# Building a nanobody interface on a MarR-type domain: a mutation-by-mutation walkthrough

The chemical problem here is a mixed surface. The target offers positively charged side chains, two tyrosines, and a small loop with little side chain to grip, all within one nanobody footprint. A binder has to answer charge with charge, cover the aromatic and greasy parts, and still fit closely against the loop.

The target is the HTH marR-type domain-containing protein from Gammaproteobacteria; MarR-family proteins are typically DNA-binding transcription regulators. The binder is a nanobody of 115 residues. Everything below is computed: the structures are predicted, the binding outcomes are derived from scoring their interfaces, and nothing has been measured.

Target sequence: MKPSRSATGIILLQAKLAARMSRKISNHLSLHGVSLTEYLALHYIASAGQPEISRILLAENLEMSASGVTRLLAPMEKNNLVERTRNPRDARQSQVRLTGPGKQVYQEASVSFQDTANDMIGELPEETASALHAWFKQMLR

Starting nanobody: QVQLQESGGGLVQAGGSLRLSCAVSGIILSKYSFYWYRQAPGKQRELVAIIFSDGVTGYADSAKGRFTISRDNTKNTVYLQMDNLKPEDTAVYYCNARKGDDDYWGQGTQVTVSS

Numbering is sequential along each chain, so it won't match the usual antibody schemes. On the target, the site combines helix residues (His43, Tyr44, Ala46, Ser47, Lys103, Tyr106, Gln107, Lys137), strand residues Arg97 and Leu98, and the loop from Ala48 to Pro51. In the starting model, the binder's Asp54 and Asp102 form salt bridges with target Lys103 and Lys137. Binder Phe52 lies against Ala46, Lys103 and Tyr106, while the backbone of binder Gly100 hydrogen-bonds to His43 and Ser47. This is the first working design.

## 1. p.Phe52Asp with p.Gly100Tyr

This variant changes CDR2 and CDR3 together, and the pair is computed to be strongly unfavorable, so the working design stays as it is. Phe52 covers target Ala46, Lys103 and Tyr106, and Gly100 makes backbone hydrogen bonds to His43 and Ser47. The variant's own model is too uncertain to show new contacts. A likely reason is that Asp is too small and polar to replace the Phe surface, though the bulky Tyr at 100 may matter just as much.

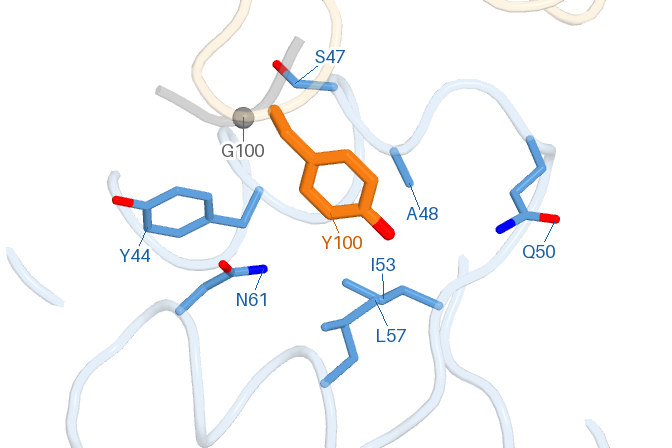
Close-up of p.Gly100Tyr, with the old side chain in gray, the new one in orange and target residues, including Tyr44, Ser47 and Ala48, in blue. Dashes in these pictures mark polar contacts in a single prediction; the discussion ignores those that don't recur across predictions.

## 2. p.Tyr35Val with p.Asp54Trp

Here CDR1 loses a tyrosine and CDR2 swaps an acid for a large aromatic. The variant is predicted to destabilize the complex, and it is set aside. In the working design, Tyr35 both hydrogen-bonds to and stacks against target Tyr106, while Asp54 pairs with Lys103. No reliable model shows what replaces them. Trp cannot supply the negative charge that Lys103 had as a partner, which probably contributes.

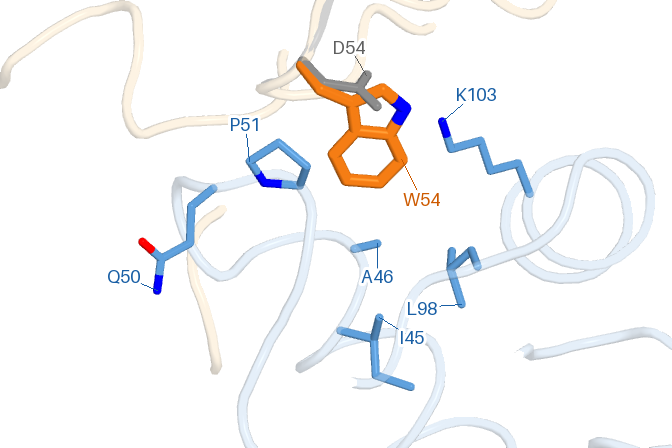
Close-up of p.Asp54Trp laid onto the earlier design's pose, with target residues including Pro51, Leu98 and Lys103.

## 3. p.Phe52Gln with p.Asp54Val

Both mutations fall in CDR2, on neighboring contacts to the same lysine. Together they are predicted to diminish binding by a large margin, and the working design is unchanged. Phe52 rests on Ala46, Lys103 and Tyr106, and Asp54 forms the salt bridge to Lys103. The new arrangement can't be modelled with confidence. The pair removes an aromatic surface and a charge at once, a plausible double loss that this variant cannot divide between them.

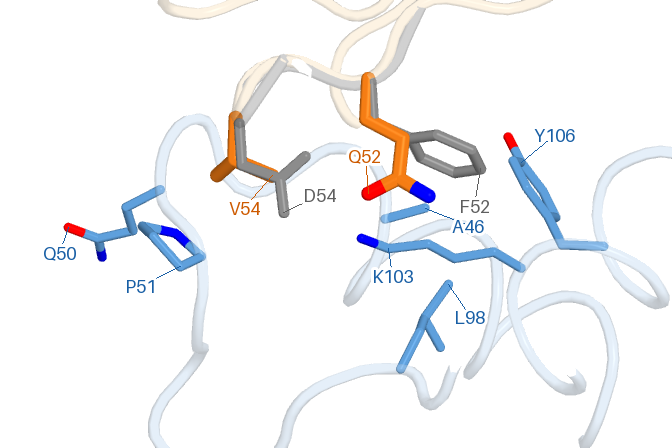
Close-up of p.Phe52Gln and p.Asp54Val laid onto the earlier design's pose, with target residues including Ala46, Lys103 and Tyr106.

## 4. p.Phe52Arg with p.Asp101Ser

A positive side chain enters CDR2 while CDR3 gives up an acid. The result is computed to be highly unfavorable, and neither mutation is kept. Phe52 sits against Lys103 among other residues, and Asp101 hydrogen-bonds to and packs against target Tyr44. The variant's pose is not dependable. Placing Arg near Lys103 likely brings like charges together, although the change at 101 could also be costly.

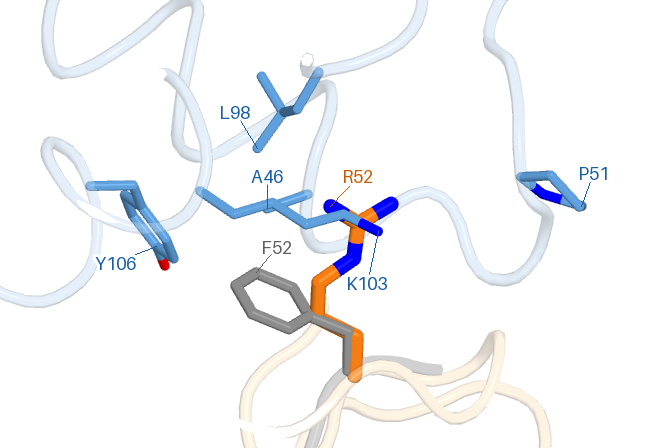
Close-up of p.Phe52Arg laid onto the earlier design's pose, with target residues including Ala46, Lys103 and Tyr106.

## 5. p.Phe52Tyr with p.Asp101Met

This is a gentler change at 52, since Tyr keeps the aromatic ring, paired with a greasy residue at 101. The variant is still predicted to destabilize the complex, and the working design holds. Asp101 begins with a hydrogen bond to target Tyr44, and Met's side chain is poorly suited to replacing it. That may explain part of the loss, but the model of the variant is too uncertain to say how Tyr52 settles.

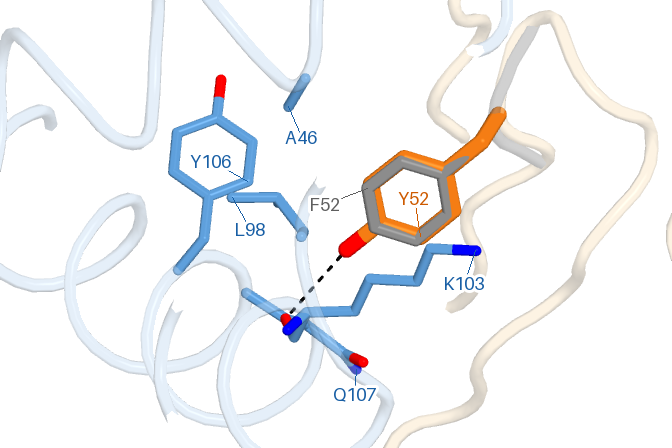
Close-up of p.Phe52Tyr, with target residues including Ala46, Lys103 and Tyr106.

## 6. p.Lys99Ala with p.Gly100Glu

Two adjacent CDR3 residues change, and the pair is predicted to diminish binding greatly; it is not carried forward. Lys99 has only marginal contact with target Ser47 and Ala48, whereas Gly100 holds His43 and Ser47 through its backbone. No trustworthy pose exists for the variant. Glu brings a sizeable side chain to a spot where the working design has none, so crowding is a reasonable suspicion.

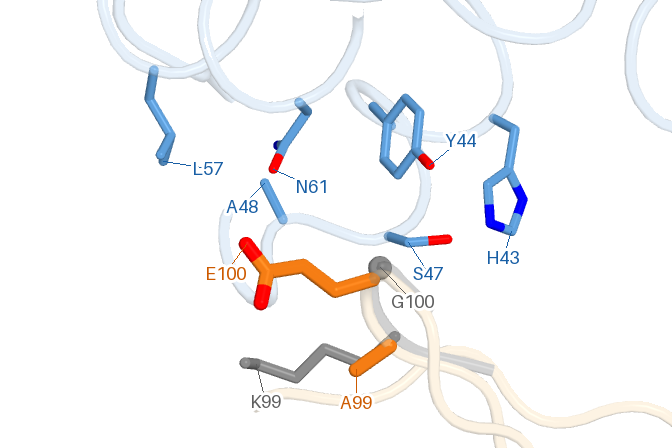
Close-up of p.Gly100Glu and p.Lys99Ala, with target residues including His43, Ser47 and Ala48.

## 7. p.Lys31Gln with p.Ser33Val

Both mutations are in CDR1, facing the loop and the helix end beside it. Together they are predicted to boost binding by a large margin, and both enter the working design. Lys31 hardly reaches target Gly49, while Gln31 packs against it. Ser33 gives up a hydrogen bond to the backbone of Ala46, and Val33 packs on Ser47 instead. The model also loses the packing of Tyr35 on Tyr106 and of Ser53 on Gly49. Closer packing by CDR1 may outweigh these losses, but the two mutations are not separated.

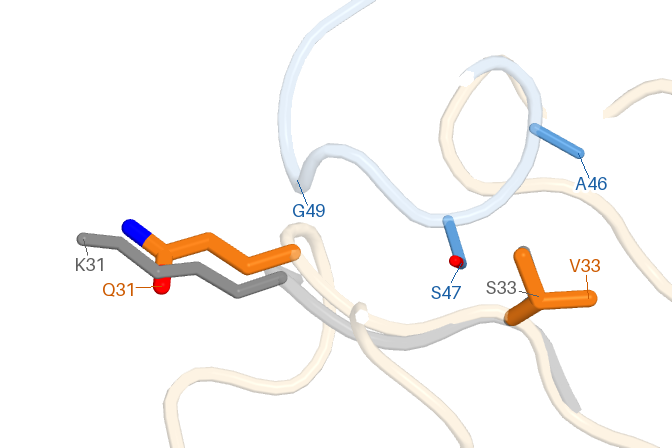
Close-up of p.Ser33Val and p.Lys31Gln, with target residues Ala46, Ser47 and Gly49.

## 8. p.Gln31Leu with p.Val56Leu

Starting from the improved design, this variant makes position 31 greasy and enlarges the side chain at 56. It is computed to be unfavorable, so Gln31 and Val56 remain. The listed contacts do not explain why: Leu31 still packs on target Gly49, and Leu56 still packs on Lys103, just as their predecessors do.

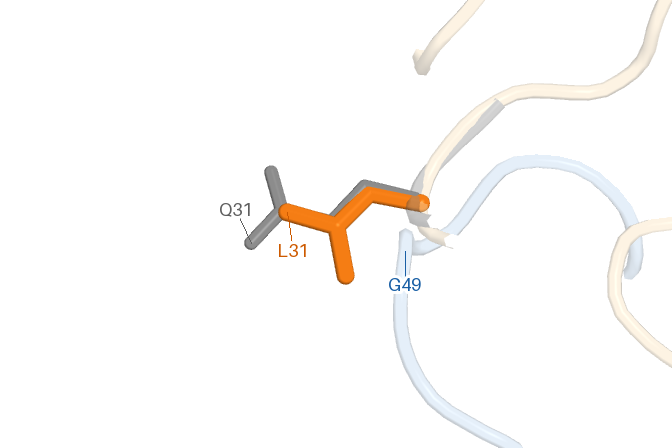
Close-up of p.Gln31Leu, with target residue Gly49.

## 9. p.Asp54Ile with p.Asp102Leu

Two acids become hydrophobic residues, one in CDR2 and one in CDR3. The variant is predicted to destabilize the complex severely, and both acids stay. Asp54 holds its salt bridge to target Lys103; Asp102 is by now only at the edge of contact with Lys137. The new pose is unreliable, but removing two negative charges that face lysines is a likely source of trouble.

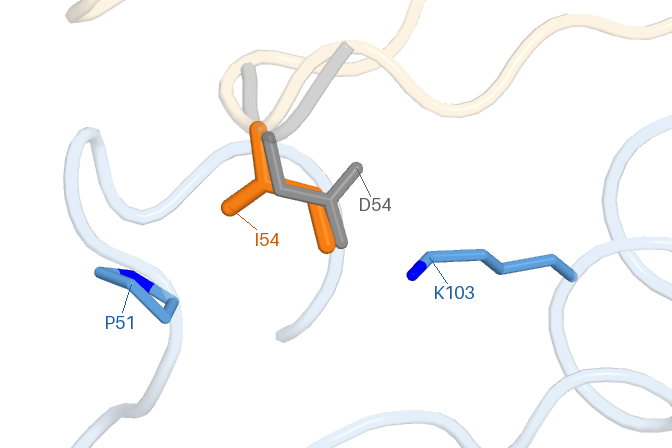
Close-up of p.Asp54Ile laid onto the earlier design's pose, with target residues Pro51 and Lys103.

## 10. p.Phe52Tyr with p.Gly58Tyr

Tyr returns at 52, now with a second Tyr replacing Gly58 in CDR2. This combination is computed to be strongly unfavorable, and the working design does not change. The contacts look busy: Tyr52 keeps target Ala46 and Tyr106 and gains a hydrogen bond to Gln107, on which Tyr58 also packs. However, position 52 no longer packs on Lys103, and Tyr59 loses its backbone hydrogen bond to Gln107. New bulk around Gln107 may be displacing that bond.

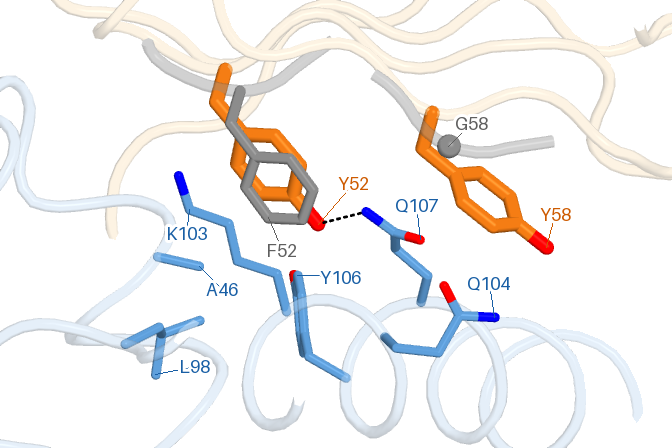
Close-up of p.Phe52Tyr and p.Gly58Tyr, with target residues including Lys103, Tyr106 and Gln107.

## 11. p.Phe52Leu with p.Gly100Thr

Position 52 stays hydrophobic but loses its ring, and Gly100 gains a branched side chain. The variant is predicted to diminish binding by a wide margin, and it is dropped. The binder shifts on the target: Leu52 only grazes Val105, and Thr100 has no stable contact. Tyr59's bond to Gln107 and Arg98's packing on His43 also disappear. Leu is smaller than Phe and lacks its flat ring, which may weaken the anchoring, but Thr100 could equally drive the shift.

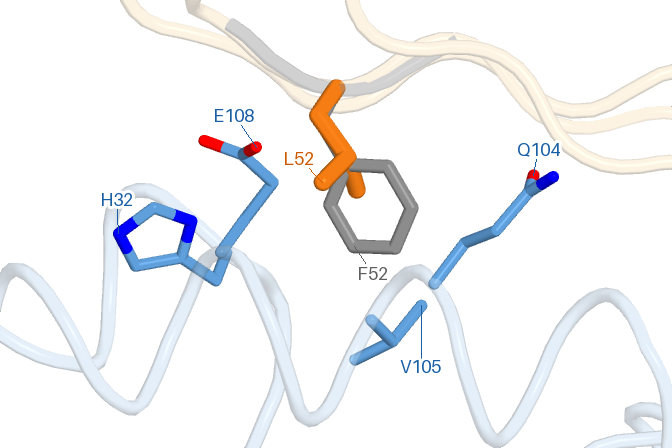
Close-up of p.Phe52Leu, with the old binder laid onto the new pose and target residues including Gln104 and Val105.

## 12. p.Phe52Leu with p.Asp54Tyr

Leu52 is tried again, this time beside an aromatic at 54. The pair is predicted to destabilize the complex strongly, leaving the working design intact. The established contacts at stake are Phe52 on target Ala46, Lys103 and Tyr106, and the salt bridge from Asp54 to Lys103. With no dependable pose, the safest inference is that Tyr54 lacks the charge that pairs with Lys103.

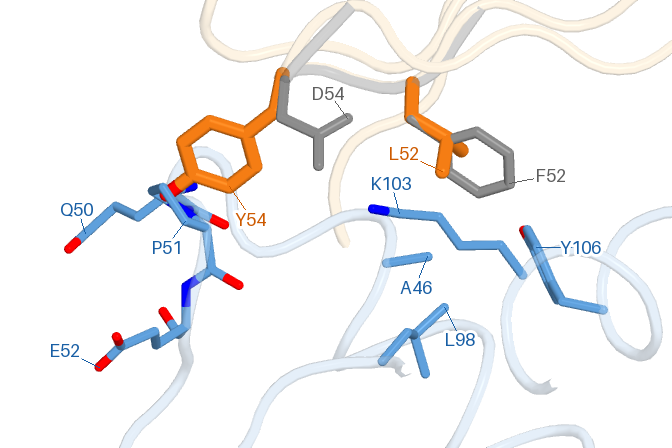
Close-up of p.Phe52Leu and p.Asp54Tyr laid onto the earlier design's pose, with target residues including Ala46, Lys103 and Tyr106.

## 13. p.Asp54Tyr with p.Tyr59Gly

The same Tyr54 now appears with Phe52 left in place, but with Tyr59 cut back to Gly. Binding is again predicted to fall sharply, and neither mutation is adopted. Asp54 supplies the salt bridge to target Lys103, and Tyr59 contributes a backbone hydrogen bond to Gln107. Gly could in principle make a similar backbone bond, but its flexibility may make the loop harder to hold. The pose is too uncertain to check.

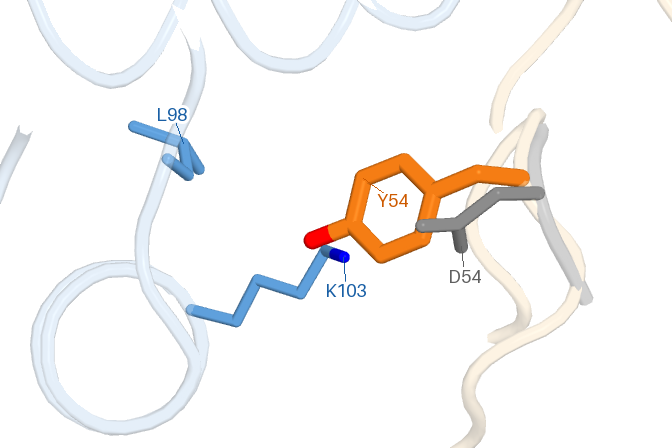
Close-up of p.Asp54Tyr laid onto the earlier design's pose, with target residues Leu98 and Lys103.

## 14. p.Ile50Pro with p.Gly58Phe

One CDR2 contact shrinks while another grows. The variant is predicted to leave binding about unchanged, so the working design is retained. Pro50 barely meets target Gln107, where Ile50 packs on both Tyr106 and Gln107. Phe58, in turn, covers Lys103, Gln104 and Gln107. Tyr59's bond to Gln107 and Arg98's contact with His43 are lost. The new aromatic surface may simply offset what goes missing.

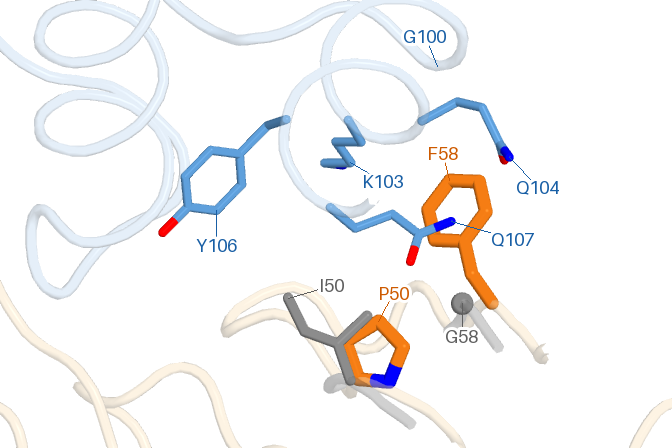
Close-up of p.Gly58Phe and p.Ile50Pro, with target residues including Lys103, Tyr106 and Gln107.

## 15. p.Val56Asp with p.Arg98Met

CDR2 gains an acid and CDR3 trades a positive charge for a flexible, uncharged side chain. Together the mutations are computed to be favorable, and both join the working design. Asp56 still packs on target Lys103 and adds a salt bridge to it, while Met98 keeps the packing on His43 that Arg98 had. The added opposite charge is the clearest candidate for the gain, though Met98 may share in it.

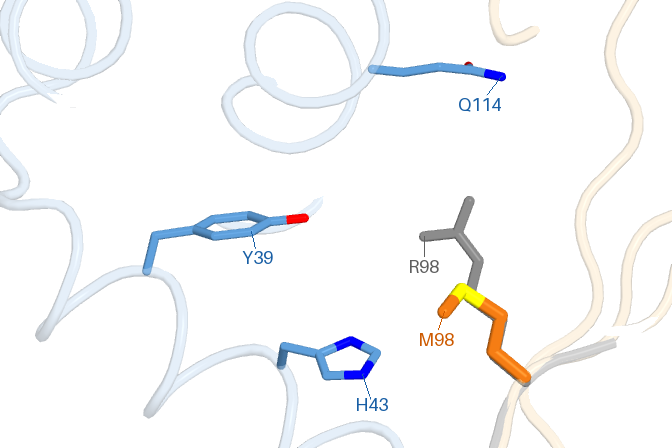
Close-up of p.Arg98Met, with target residues Tyr39, His43 and Gln114.

## 16. p.Asp54Val with p.Tyr59Phe

With Asp56 now in place, this variant removes the neighboring acid at 54 and the hydroxyl at 59. It is predicted to destabilize the complex, and both original residues stay. Val54 keeps the packing on target Pro51 but loses the salt bridge to Lys103. Phe59 retains the backbone hydrogen bond to Gln107. The missing charge at 54 is therefore the likelier cause, even with Asp56 nearby.

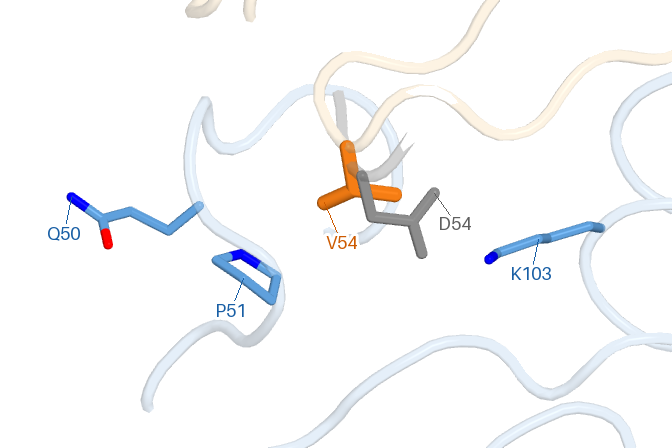
Close-up of p.Asp54Val, with target residues Gln50, Pro51 and Lys103.

## 17. p.Tyr35Phe with p.Ser53Val

Each mutation removes a hydroxyl, one in CDR1 and one in CDR2. The pair is predicted to stabilize the complex, and both changes are carried forward. Phe35 gives up the hydrogen bond to target Tyr106 but packs on it, and Val53 packs on Gly49 and Gln50, where Ser53 made only slight contact. Asp54 also gains a salt bridge with Arg97. Better nonpolar packing probably helps, but the contributions cannot be told apart.

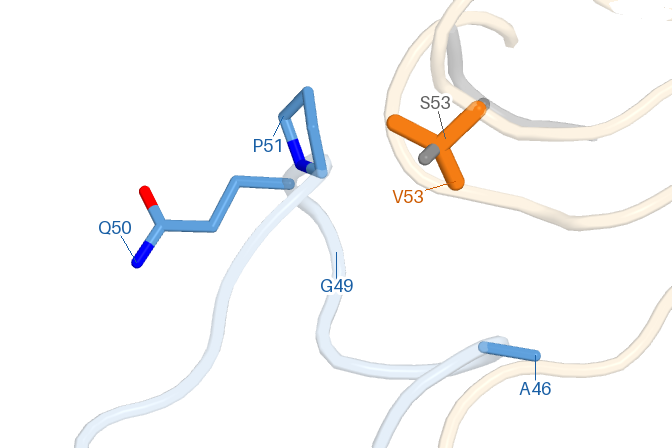
Close-up of p.Ser53Val, with target residues Ala46, Gly49, Gln50 and Pro51.

## The final design

The last working design is the best overall, and it is predicted to bind far better than the starting nanobody. It carries Gln31, Val33, Phe35, Val53, Asp56 and Met98.

Final nanobody: QVQLQESGGGLVQAGGSLRLSCAVSGIILSQYVFFWYRQAPGKQRELVAIIFVDGDTGYADSAKGRFTISRDNTKNTVYLQMDNLKPEDTAVYYCNAMKGDDDYWGQGTQVTVSS

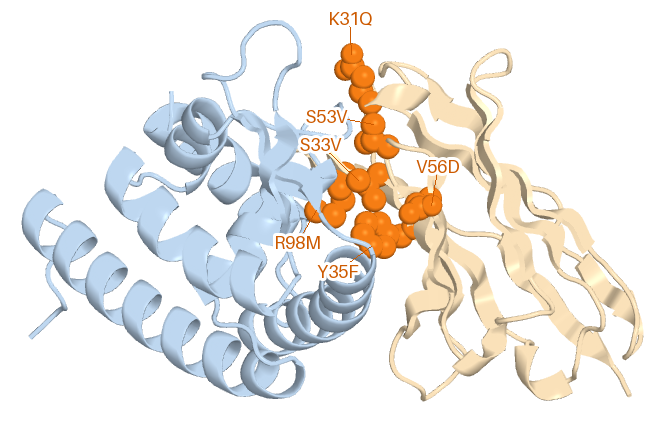
The whole final complex, with the target in pale blue, the binder in pale orange and the side chains that differ from the start as orange spheres.

## What this target wants from a binder

The predictions favor negative charge in CDR2 facing target Lys103 and Arg97. Asp54 is the steadiest example: every variant replacing it with Trp, Val, Ile or Tyr is predicted to be worse, though always alongside another mutation. Asp56 appears to add to this. In CDR3, Asp101 and Asp102 suit Tyr44 and Lys137, with thinner evidence.

Position 52 favors Phe, set against Ala46, Lys103 and Tyr106. Asp, Gln, Arg, Leu and even Tyr all appear in weaker variants, again never alone. Position 100 favors Gly, whose backbone reaches His43 and Ser47; variants with Tyr, Glu or Thr there all fare much worse.

Along the loop and its edges, compact packing suits the site: Gln31 on Gly49, Val33 on Ser47, Val53 on Gly49 and Gln50. Phe35 serves Tyr106, and Met98 serves His43. More grease is not automatically better, since the variant with Leu31 and Leu56 is predicted to lose ground. The things to avoid are removing the acid at 54, adding side chains at 100, and judging a mutation by its number of contacts alone.